# Fitting a minibinder to the helices and loops of a C_GCAxxG_C_C family protein

A surface made of both helices and loops poses a mixed chemical problem. Greasy side chains lie beside charged ones and exposed stretches of backbone, and a partner must displace water from them without leaving polar groups stranded. Here that surface belongs to a bacterial C_GCAxxG_C_C family protein, and the partner is a helical minibinder of 68 residues. All the structures and binding effects described are computed predictions, and none comes from a laboratory measurement.

The target sequence is: MKFDHTEKAVSLFTQGYNCAQSVFVAFSDVTGMDEELAKRLSSSFGAGMGRMREVCGACSGMFMVAGILYGQGTELDDNLKAAHYQRIQYLAEKFRKAHEAIICRDLLKGLAVTSTPTPEKRTEQYYRVRPCVKFVKTAAEILDRYFKDNPPVR

The starting binder is: QDYEEIIKMSDDEFKEWVKEFAGGEEEVIEIADLAFDKFKKNVEDEEEERDARENVVFIVEFFLEKLQ

Backbone model:
């Protein structure tokens, strides 16, 4: 069982898979999901959900991994549902702290944390300078850390 | 990394620059070249060109770190 999936996630991205596929498929060894099925299921979530620039594909992939490992399945229990939503919010906050947002269009705009950006750095091009592979690596790191600290009961 | 310089290069100039940036590590260079070719297929404007090249630079840095 691996505790470092960042290399596989980045490698999948270099091969041409989208951000969601890269993160989700990289964790197939711990989710047990068939890789072809994982690729197909996650394919919808690249480019912020099919180019809508909504939730970042790397985040979507991260949430899908967490769903398989920790999510409620057949047992219907409001406390389990709430606990899982809190888990998702925790993962999202870790990503937001690293990259300032979880929404694709906001990430592409490069919402800088500097208190006084120069006027020239506020151009549309300045706000687009966030390479997608960085998000893939971050999502895998967050999941690896979470998985190591919170082994699933499975 | 000074991304403004690498954006102005031709594709061939960028590939040569990557070889030096990767420190001559052949496995990393091969990964970077393949990635760049994949990313270029979707480039339609200068912003996408910048994105492609920045992704390649990050990929090189990532795999160089893994060799340590």
């Amino acid at each position: 069982m691996k505790f470092d999936h960042t290399e596989k996630a980045v490698s999948l991205f270099t091969q041409g898979y989208n951000c969601a596929q890269s993160v989700f498929v990289a964790f197939s060894d711990v989710t047990g999901m068939d890789e072809e099925l994982a690729k197909r299921l996650s394919s919808s979530f690249g480019a912020g959900m099919g180019r809508m620039r909504e939730v970042c594909g790397a985040c979507s992939g991260m949430f899908m991994v967490a769903g398989i490992l920790y999510g409620q399945g057949t047992e219907l229990d409001d406390n389990l549902k709430a606990a899982h939503y809190q888990r998702i919010q925790y993962l999202a906050e870790k990503f937001r702290k690293a990259h300032e947002a979880i929404i694709c269009r906001d990430l592409l705009k490069g919402l800088a944390v500097t208190s006084t950006p120069t006027p020239e750095k506020r151009t549309e091009q300045y706000y687009r300078v966030r390479p997608c592979v960085k998000f893939v690596k971050t999502a895998a790191e967050i999941l690896d850390r979470y998985f190591k600290d919170n082994p699933p009961v499975r | 990394q000074d991304y403004e310089e690498i954006i102005k290069m031709s594709d061939d100039e960028f590939k040569e620059w990557v070889k030096e940036f990767a420190g001559g590590e052949e496995e990393v260079i091969e990964i970077a070249d393949l990635a760049f070719d994949k990313f270029k297929k979707n480039v339609e404007d200068e912003e996408e060109e910048r994105d492609a090249r920045e992704n390649v630079v990050f990929i090189v840095e990532f795999f160089l770190e893994k060799l340590q």

The starting binder meets the target with its third and fourth helices. From the third, Ile31, Ala35, Lys38 and Phe39 lie along target Phe13, Thr14 and Gln15. From the fourth, Asn55 hydrogen bonds to the backbone of target Cys132 and Val133, while binder Phe58, Ile59, Phe62 and Phe63 cover a patch around target Val10 and Val133.

Every edit is made in the binder. Each variant is built on, and compared with, the best design so far, called the baseline.

## The binder's third and fourth helices

What impact does p.Ala35Tyr have on binding strength? Predicted strength decreases, so alanine stays. Binder Ala35, in the third helix, rests against target Thr14. With tyrosine there, the binder cannot be placed reliably on the target. A plausible reading is that a space suited to a methyl group cannot take a phenol ring.

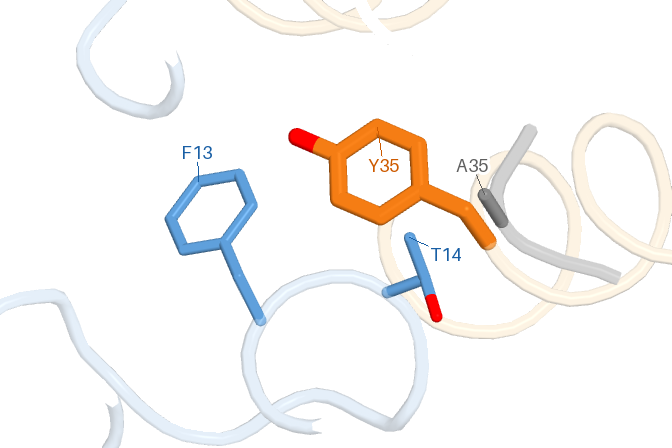
The p.Ala35Tyr site, with the old side chain in gray, the new one in orange, and target Phe13 and Thr14 in blue. Each close-up shows one of several predicted models, with close polar atoms joined by dashes; the text follows the consensus of the predictions, so the two can differ.

Would the p.Glu47Asp variant bind more weakly than the baseline, or more strongly? Probably neither; the predictions are roughly equal, and the edit is dropped. Binder Glu47, early in the fourth helix, lies against target Arg128. Aspartate keeps the charge on a shorter arm and finds no lasting partner, and the binder settles differently. The lost contact appears to matter little.

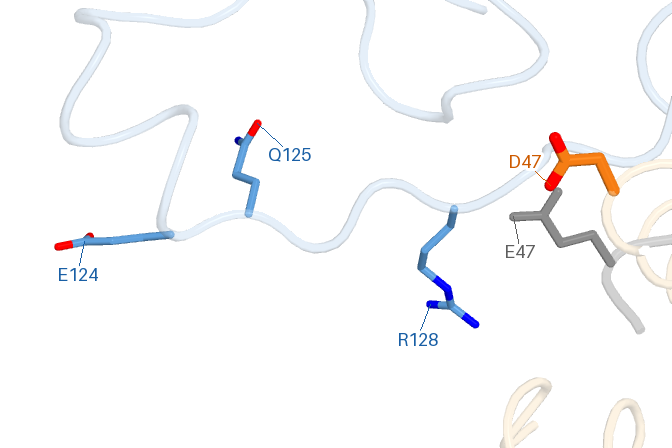
The p.Glu47Asp site with target Glu124, Gln125 and Arg128.

Would p.Phe58Gln be preferred for engaging the target? No, the baseline is predicted to bind better and is retained. In the fourth helix, binder Phe58 lies across target Val133, Lys134 and Lys137, whereas the glutamine variant has no dependable binding position. Lysines have long hydrocarbon stems, and a ring probably covers those and the valine better than a polar amide can.

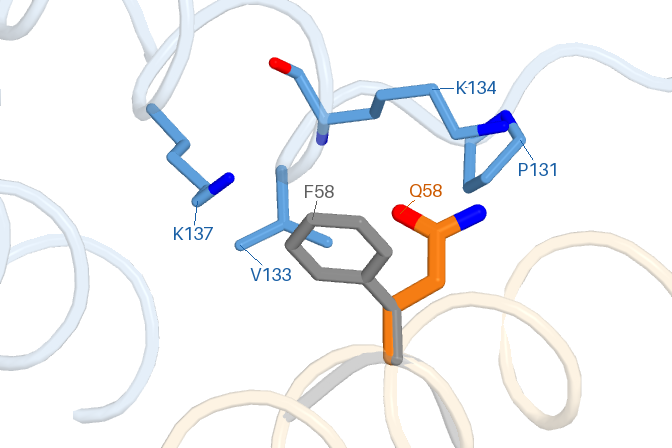
The p.Phe58Gln variant laid onto the earlier design's pose, beside target Pro131, Val133, Lys134 and Lys137.

How does p.Phe63Tyr affect binding strength? Computed strength increases, and this variant becomes the baseline. Binder Phe63, late in the fourth helix, sits against target Glu7, Val10 and Ser11. Tyrosine only grazes these and target Thr14, but the whole binder repositions. Binder Glu44 and Glu48 gain salt bridges to target Arg51 and Arg53, respectively. Meanwhile, binder Phe62 leaves target Thr6, and binder Lys66 loses its links to target Asp4 and Thr6. The benefit may owe more to this new seating than to any contact of the added hydroxyl.

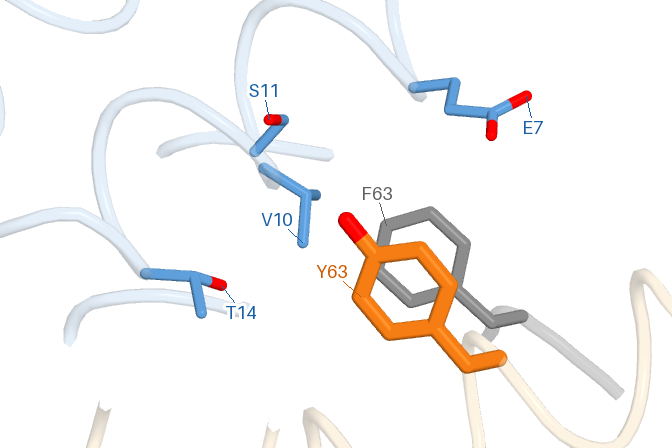
The p.Phe63Tyr site with target Glu7, Val10, Ser11 and Thr14.

## The flank near target Tyr126 and Val129

Is binding weaker or stronger with p.Arg50Gly? It is expected to be about equal, and arginine remains. In this baseline, binder Arg50 in the fourth helix has no consistent target partner, and glycine has none either. Glycine generally destabilizes helices, but no penalty is evident here.

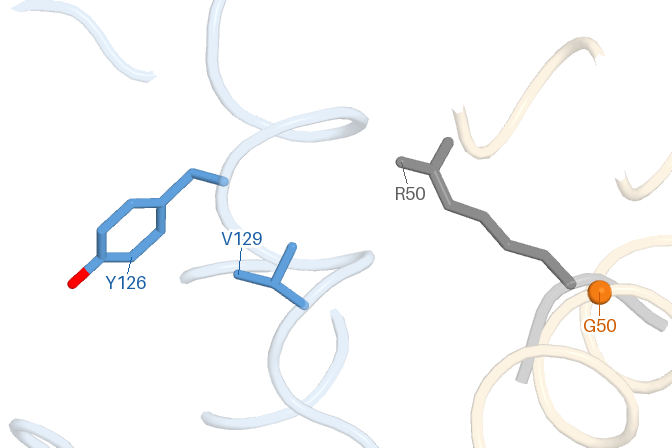
The p.Arg50Gly site with target Tyr126 and Val129.

Would p.Tyr3Phe/p.Ile7Phe/p.Asp51Glu be preferred over the baseline? Yes, it is predicted to bind better, and all three edits carry forward. In the binder's first helix, Tyr3 touches target Val129, while its replacement meets target Arg128. Binder position 7 holds no regular contact before or after. In the fourth helix, binder Asp51 brushes target Leu108, and the longer glutamate instead reaches lightly to target Arg53, Val129 and Cys132. Extra reach may help, but the gain cannot be assigned to any one edit.

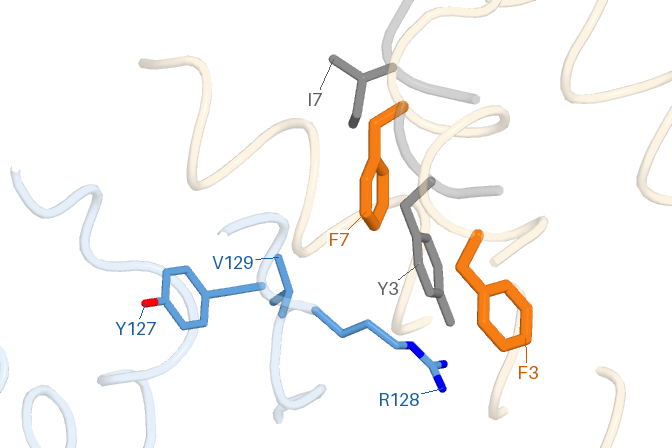
The p.Tyr3Phe/p.Ile7Phe edits with target Tyr127, Arg128 and Val129.

What does p.Glu54Ala do to binding strength? Modelled strength rises, and alanine joins the baseline. Binder Glu54, midway along the fourth helix, contacts target Arg128 and Pro131, and alanine keeps only the proline. Binder Phe3 also leaves target Arg128, but binder Glu51 gains a hydrogen bond to the backbone of target Cys132. A small, helix-friendly residue may let this turn nestle against the target loop.

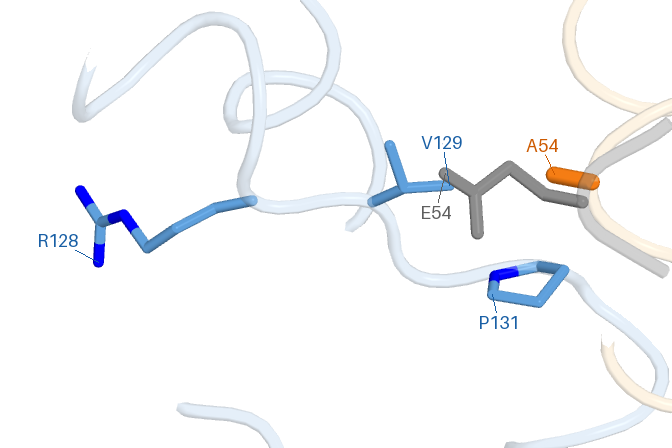
The p.Glu54Ala site with target Arg128, Val129 and Pro131.

Would p.Asp2Ser weaken binding or strengthen it? Most likely neither, as the predictions are about level, so the baseline stands. Binder position 2 lies in the loop at the start of the chain, where neither residue holds on to the target. Its negative charge seems dispensable.

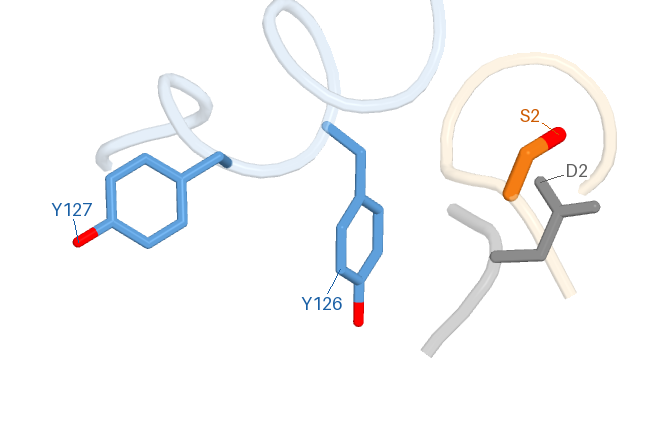
The p.Asp2Ser site with target Tyr126 and Tyr127.

## From target Val133 back to Tyr126

Is p.Ile59His preferable for engaging the target? No, the baseline is predicted to bind far better and keeps isoleucine. Binder Ile59, in the fourth helix, fits against target Thr14 and Val133. With histidine, no trustworthy arrangement of the complex emerges. A flat, polar ring is probably a poor substitute for branched hydrocarbon at this central spot.

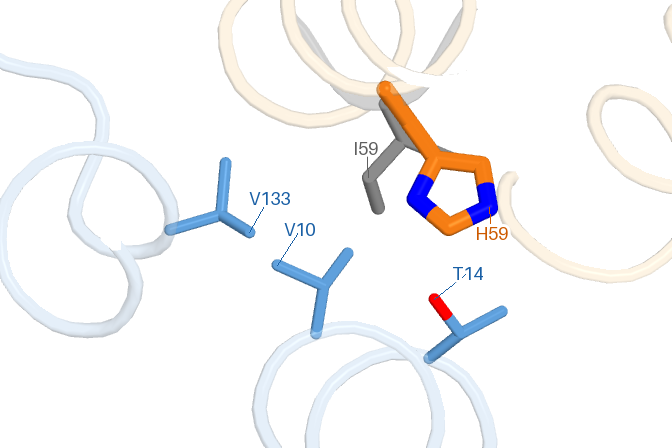
The p.Ile59His site with target Val10, Thr14 and Val133.

What is the impact of p.Ala54Ile? Predicted binding strength falls sharply, and the edit is discarded. Either side chain touches target Pro131, but with isoleucine, binder Glu51 loses its hydrogen bond to target Cys132 and binder Ile59 parts from target Val133. Alanine thus outperforms both a charged and a greasy larger residue. This suggests that space is tight, and that branching near the backbone is especially awkward.

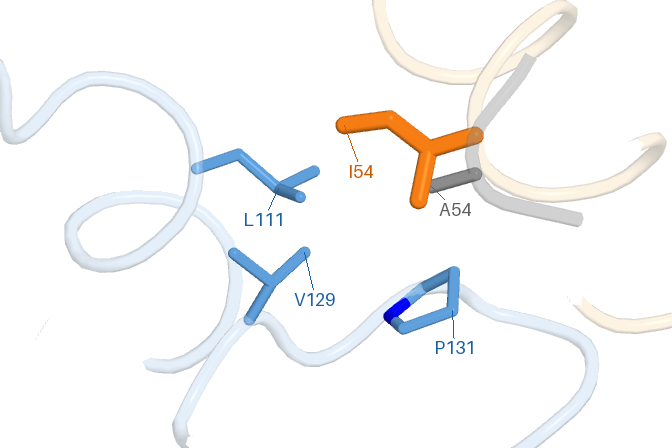
The p.Ala54Ile site with target Leu111, Val129 and Pro131.

Does the p.Phe7Tyr variant bind less tightly or more? Probably neither; computed binding is similar, and phenylalanine stays. Binder Phe7 by now rests on target Val129, which tyrosine only skims. Binder Glu51 trades its hydrogen bond to target Cys132 for a salt bridge with target Arg53, so gains and losses may cancel.

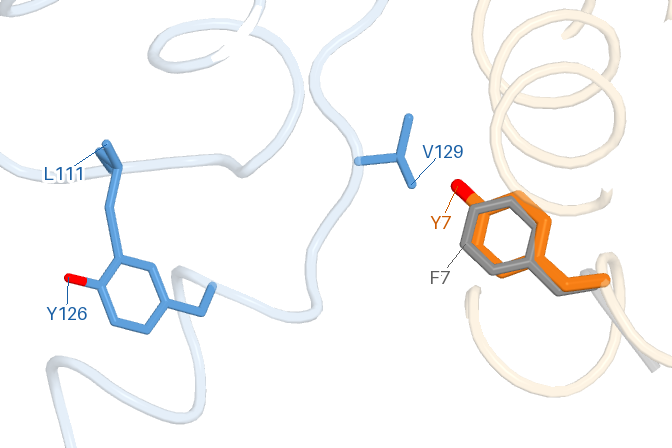
The p.Phe7Tyr site with target Leu111, Tyr126 and Val129.

Would p.Phe3Trp be favored over the baseline? Yes, it is expected to bind better and becomes the new baseline. Binder Phe3 at this stage contacts target Val129. Tryptophan keeps that contact, spreads onto target Val113 and Tyr126, and hydrogen bonds to the latter's backbone. Its broader ring and its NH donor, which phenylalanine lacks, plausibly explain the gain. Binder Glu4 also comes against target Ser115, and binder Glu51 against target Leu108.

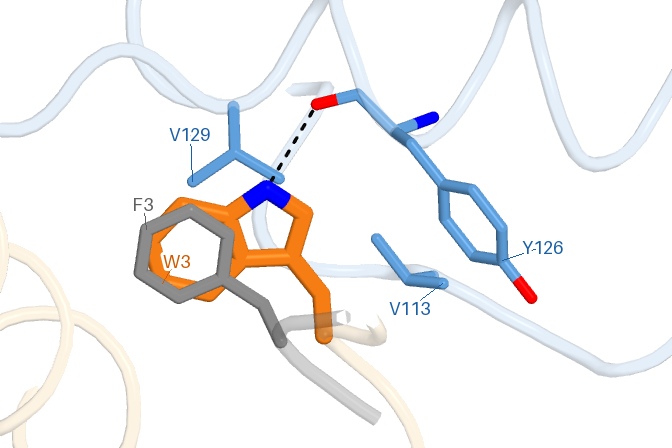
The p.Phe3Trp site with target Val113, Tyr126 and Val129.

## Target Cys132 and the nearby arginines

How does p.Arg50Val/p.Asn55Ile/p.Phe58Trp change binding strength? Predicted strength drops greatly, and none of these edits is kept. Binder Arg50 now hydrogen bonds to the backbone of target Leu111 and Val113, whereas valine merely brushes the leucine. Isoleucine preserves the contacts of binder Asn55 with target Phe13, Pro131 and Val133, but cannot make its hydrogen bonds to target Cys132 and Val133.

Tryptophan at binder position 58 adds target Val10, Val133 and Lys137 to the existing Pro131 and Lys134 contacts, and binder Phe7 gains target Val129. However, binder Trp3 loses its backbone hydrogen bond, and binder Glu4 and Glu51 leave target Ser115 and Leu108. Wider greasy coverage apparently fails to repay the lost hydrogen bonds, though no single edit can be blamed.

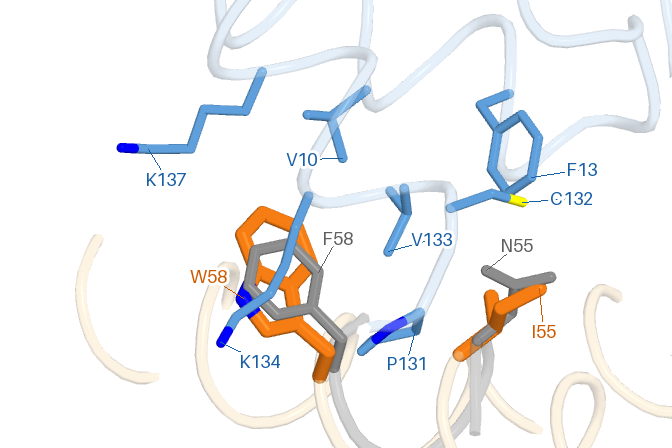
The p.Asn55Ile/p.Phe58Trp edits with target Val10, Phe13, Pro131, Cys132, Val133, Lys134 and Lys137.

Would p.Glu51Val make binding weaker or stronger? Much weaker, by prediction, so glutamate remains. Binder Glu51 runs along target Leu108, Leu111 and Pro131 and hydrogen bonds to the backbone of target Cys132. Valine retains only target Leu111. Binder Arg50 also loses its hold on that leucine, and binder Glu4 leaves target Ser115. The position seems to need both length and a hydrogen bond acceptor, and valine offers neither.

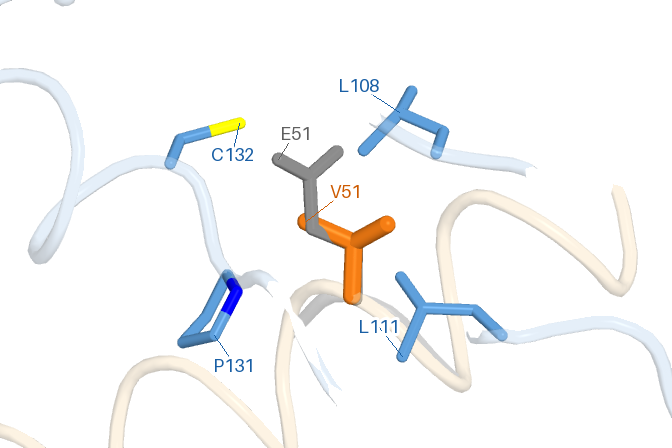
The p.Glu51Val site with target Leu108, Leu111, Pro131 and Cys132.

Is p.Glu48Tyr a better choice than the baseline? No, the baseline has better modelled binding and stays. Binder Glu48, in the fourth helix, forms salt bridges with target Arg51 and Arg53. Tyrosine touches and hydrogen bonds to the latter alone, and a neutral ring probably suits this positive patch less well than an acid. Binder Glu4, Arg50 and Glu51 also lose close contact with target Ser115, Leu111 and Leu108, respectively.

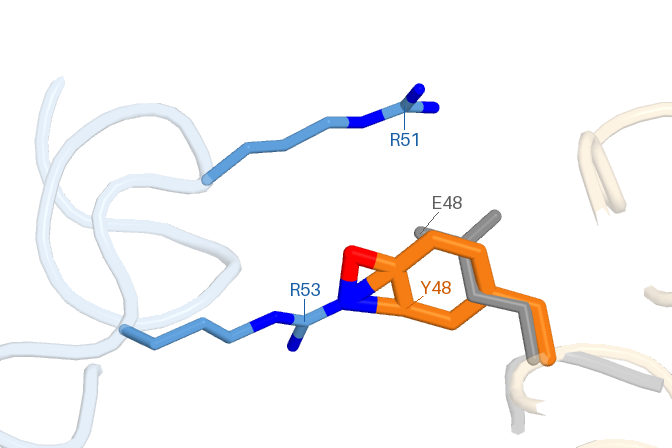
The p.Glu48Tyr site with target Arg51 and Arg53.

## The target's first helix and the interface rim

What effect does p.Phe39Tyr have? Predicted binding strength is essentially unaffected, and the edit is not adopted. Binder Phe39, in the third helix, leans on target Phe13. Tyrosine does the same and adds a hydrogen bond to that residue's backbone. The new bond may only repay the cost of taking the hydroxyl out of water.

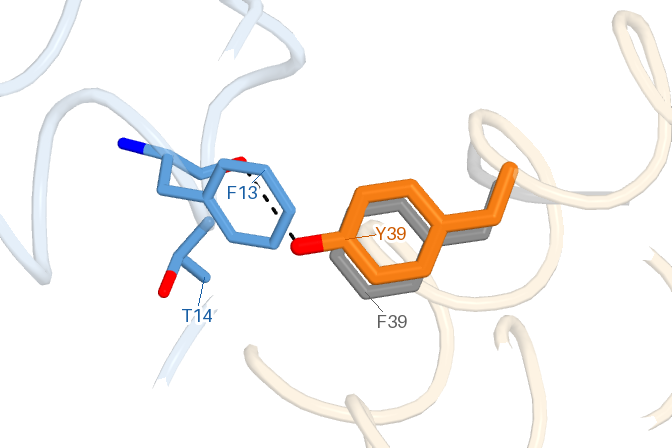
The p.Phe39Tyr site with target Phe13 and Thr14.

Would the p.Tyr63Asn variant be a weaker or a stronger binder? Weaker, according to the prediction, so tyrosine is retained. The light contacts of binder Tyr63 with target Glu7, Val10, Ser11 and Thr14 disappear with asparagine, and binder Glu51 leaves target Leu108. Since tyrosine also outperforms phenylalanine, the useful feature may be a ring and a polar tip together.

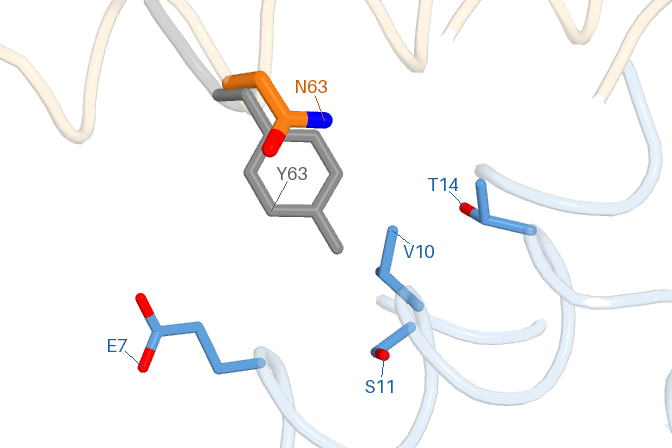
The p.Tyr63Asn site with target Glu7, Val10, Ser11 and Thr14.

Would p.Ala35Ser/p.Glu44Lys/p.Glu51Ala be preferred for engaging the target? No, the baseline is computed to bind better and goes on unchanged. Binder Ser35 firms up alanine's faint contact with target Thr14 and hydrogen bonds to its backbone. Binder Ile31, Phe62 and Tyr63 also settle against target Thr14, Thr6 and Val10, respectively.

On the other hand, Lys44 in the binder's loop puts a positive charge beside target Arg51, where glutamate makes a salt bridge. Binder Ala51 loses the hydrogen bond to target Cys132 and only grazes target Leu111 and Pro131. Either change could outweigh the gains, but this variant cannot separate them.

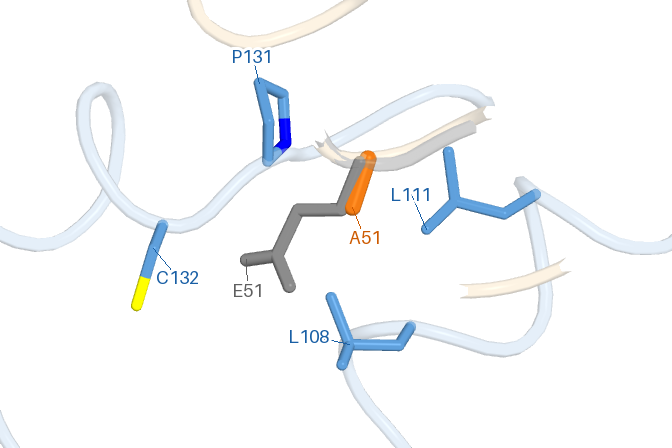
The p.Glu51Ala edit with target Leu108, Leu111, Pro131 and Cys132.

What does p.Glu47Asn do to binding? Expected strength stays about the same, and the baseline is kept. Binder Glu47 now lies against target Leu111, while asparagine makes glancing contact with target Leu111 and Ala112. Together with the aspartate variant, this suggests that neither length nor charge is critical here.

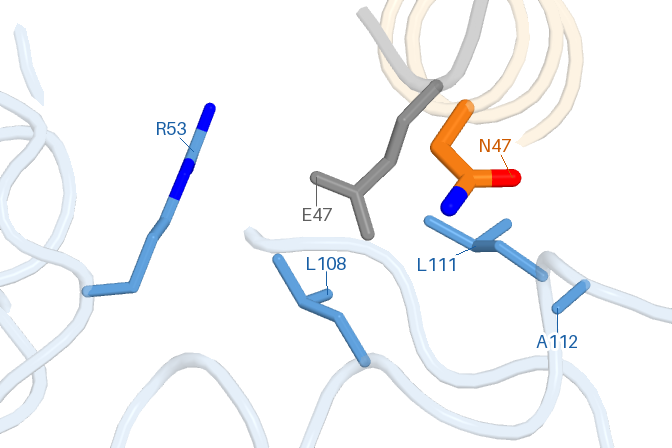
The p.Glu47Asn site with target Arg53, Leu108, Leu111 and Ala112.

## The whole interface

The best design overall carries p.Tyr3Trp/p.Ile7Phe/p.Asp51Glu/p.Glu54Ala/p.Phe63Tyr. It is predicted to bind far better than the starting binder, and its interface is modelled with confidence.

Its sequence is: QDWEEIFKMSDDEFKEWVKEFAGGEEEVIEIADLAFDKFKKNVEDEEEEREARANVVFIVEFYLEKLQ

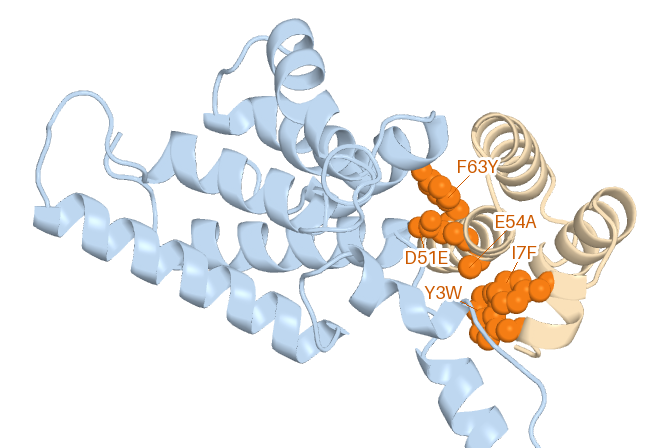
The final complex, with the target in pale blue, the binder in pale orange, and side chains that differ from the start as orange spheres.

The predictions favor a binder whose fourth helix combines nonpolar coverage with hydrogen bonds to the target's backbone. They favor an aromatic ring at binder position 58, branched hydrocarbon at 59, tyrosine at 63, and a small alanine at 54 facing target Pro131. Binder Glu51 supplies a long arm and an acceptor for target Cys132. Binder Arg50 and Asn55 also bond to the target's backbone in the final model, although their separate contributions there are untested.

Around this center, the predictions favor tryptophan at binder position 3, against target Val113, Tyr126 and Val129. They also favor acids facing target Arg51 and Arg53, with clearer evidence for binder Glu48 than for Glu44. Binder positions 2, 7, 39 and 47 tolerate the single edits tried.

The changes to avoid, on these predictions, are a large ring at binder position 35, bulk at 54, polar replacements at 58 or 59, a short nonpolar side chain at 51, a small amide at 63, and loss of negative charge opposite target Arg51 and Arg53.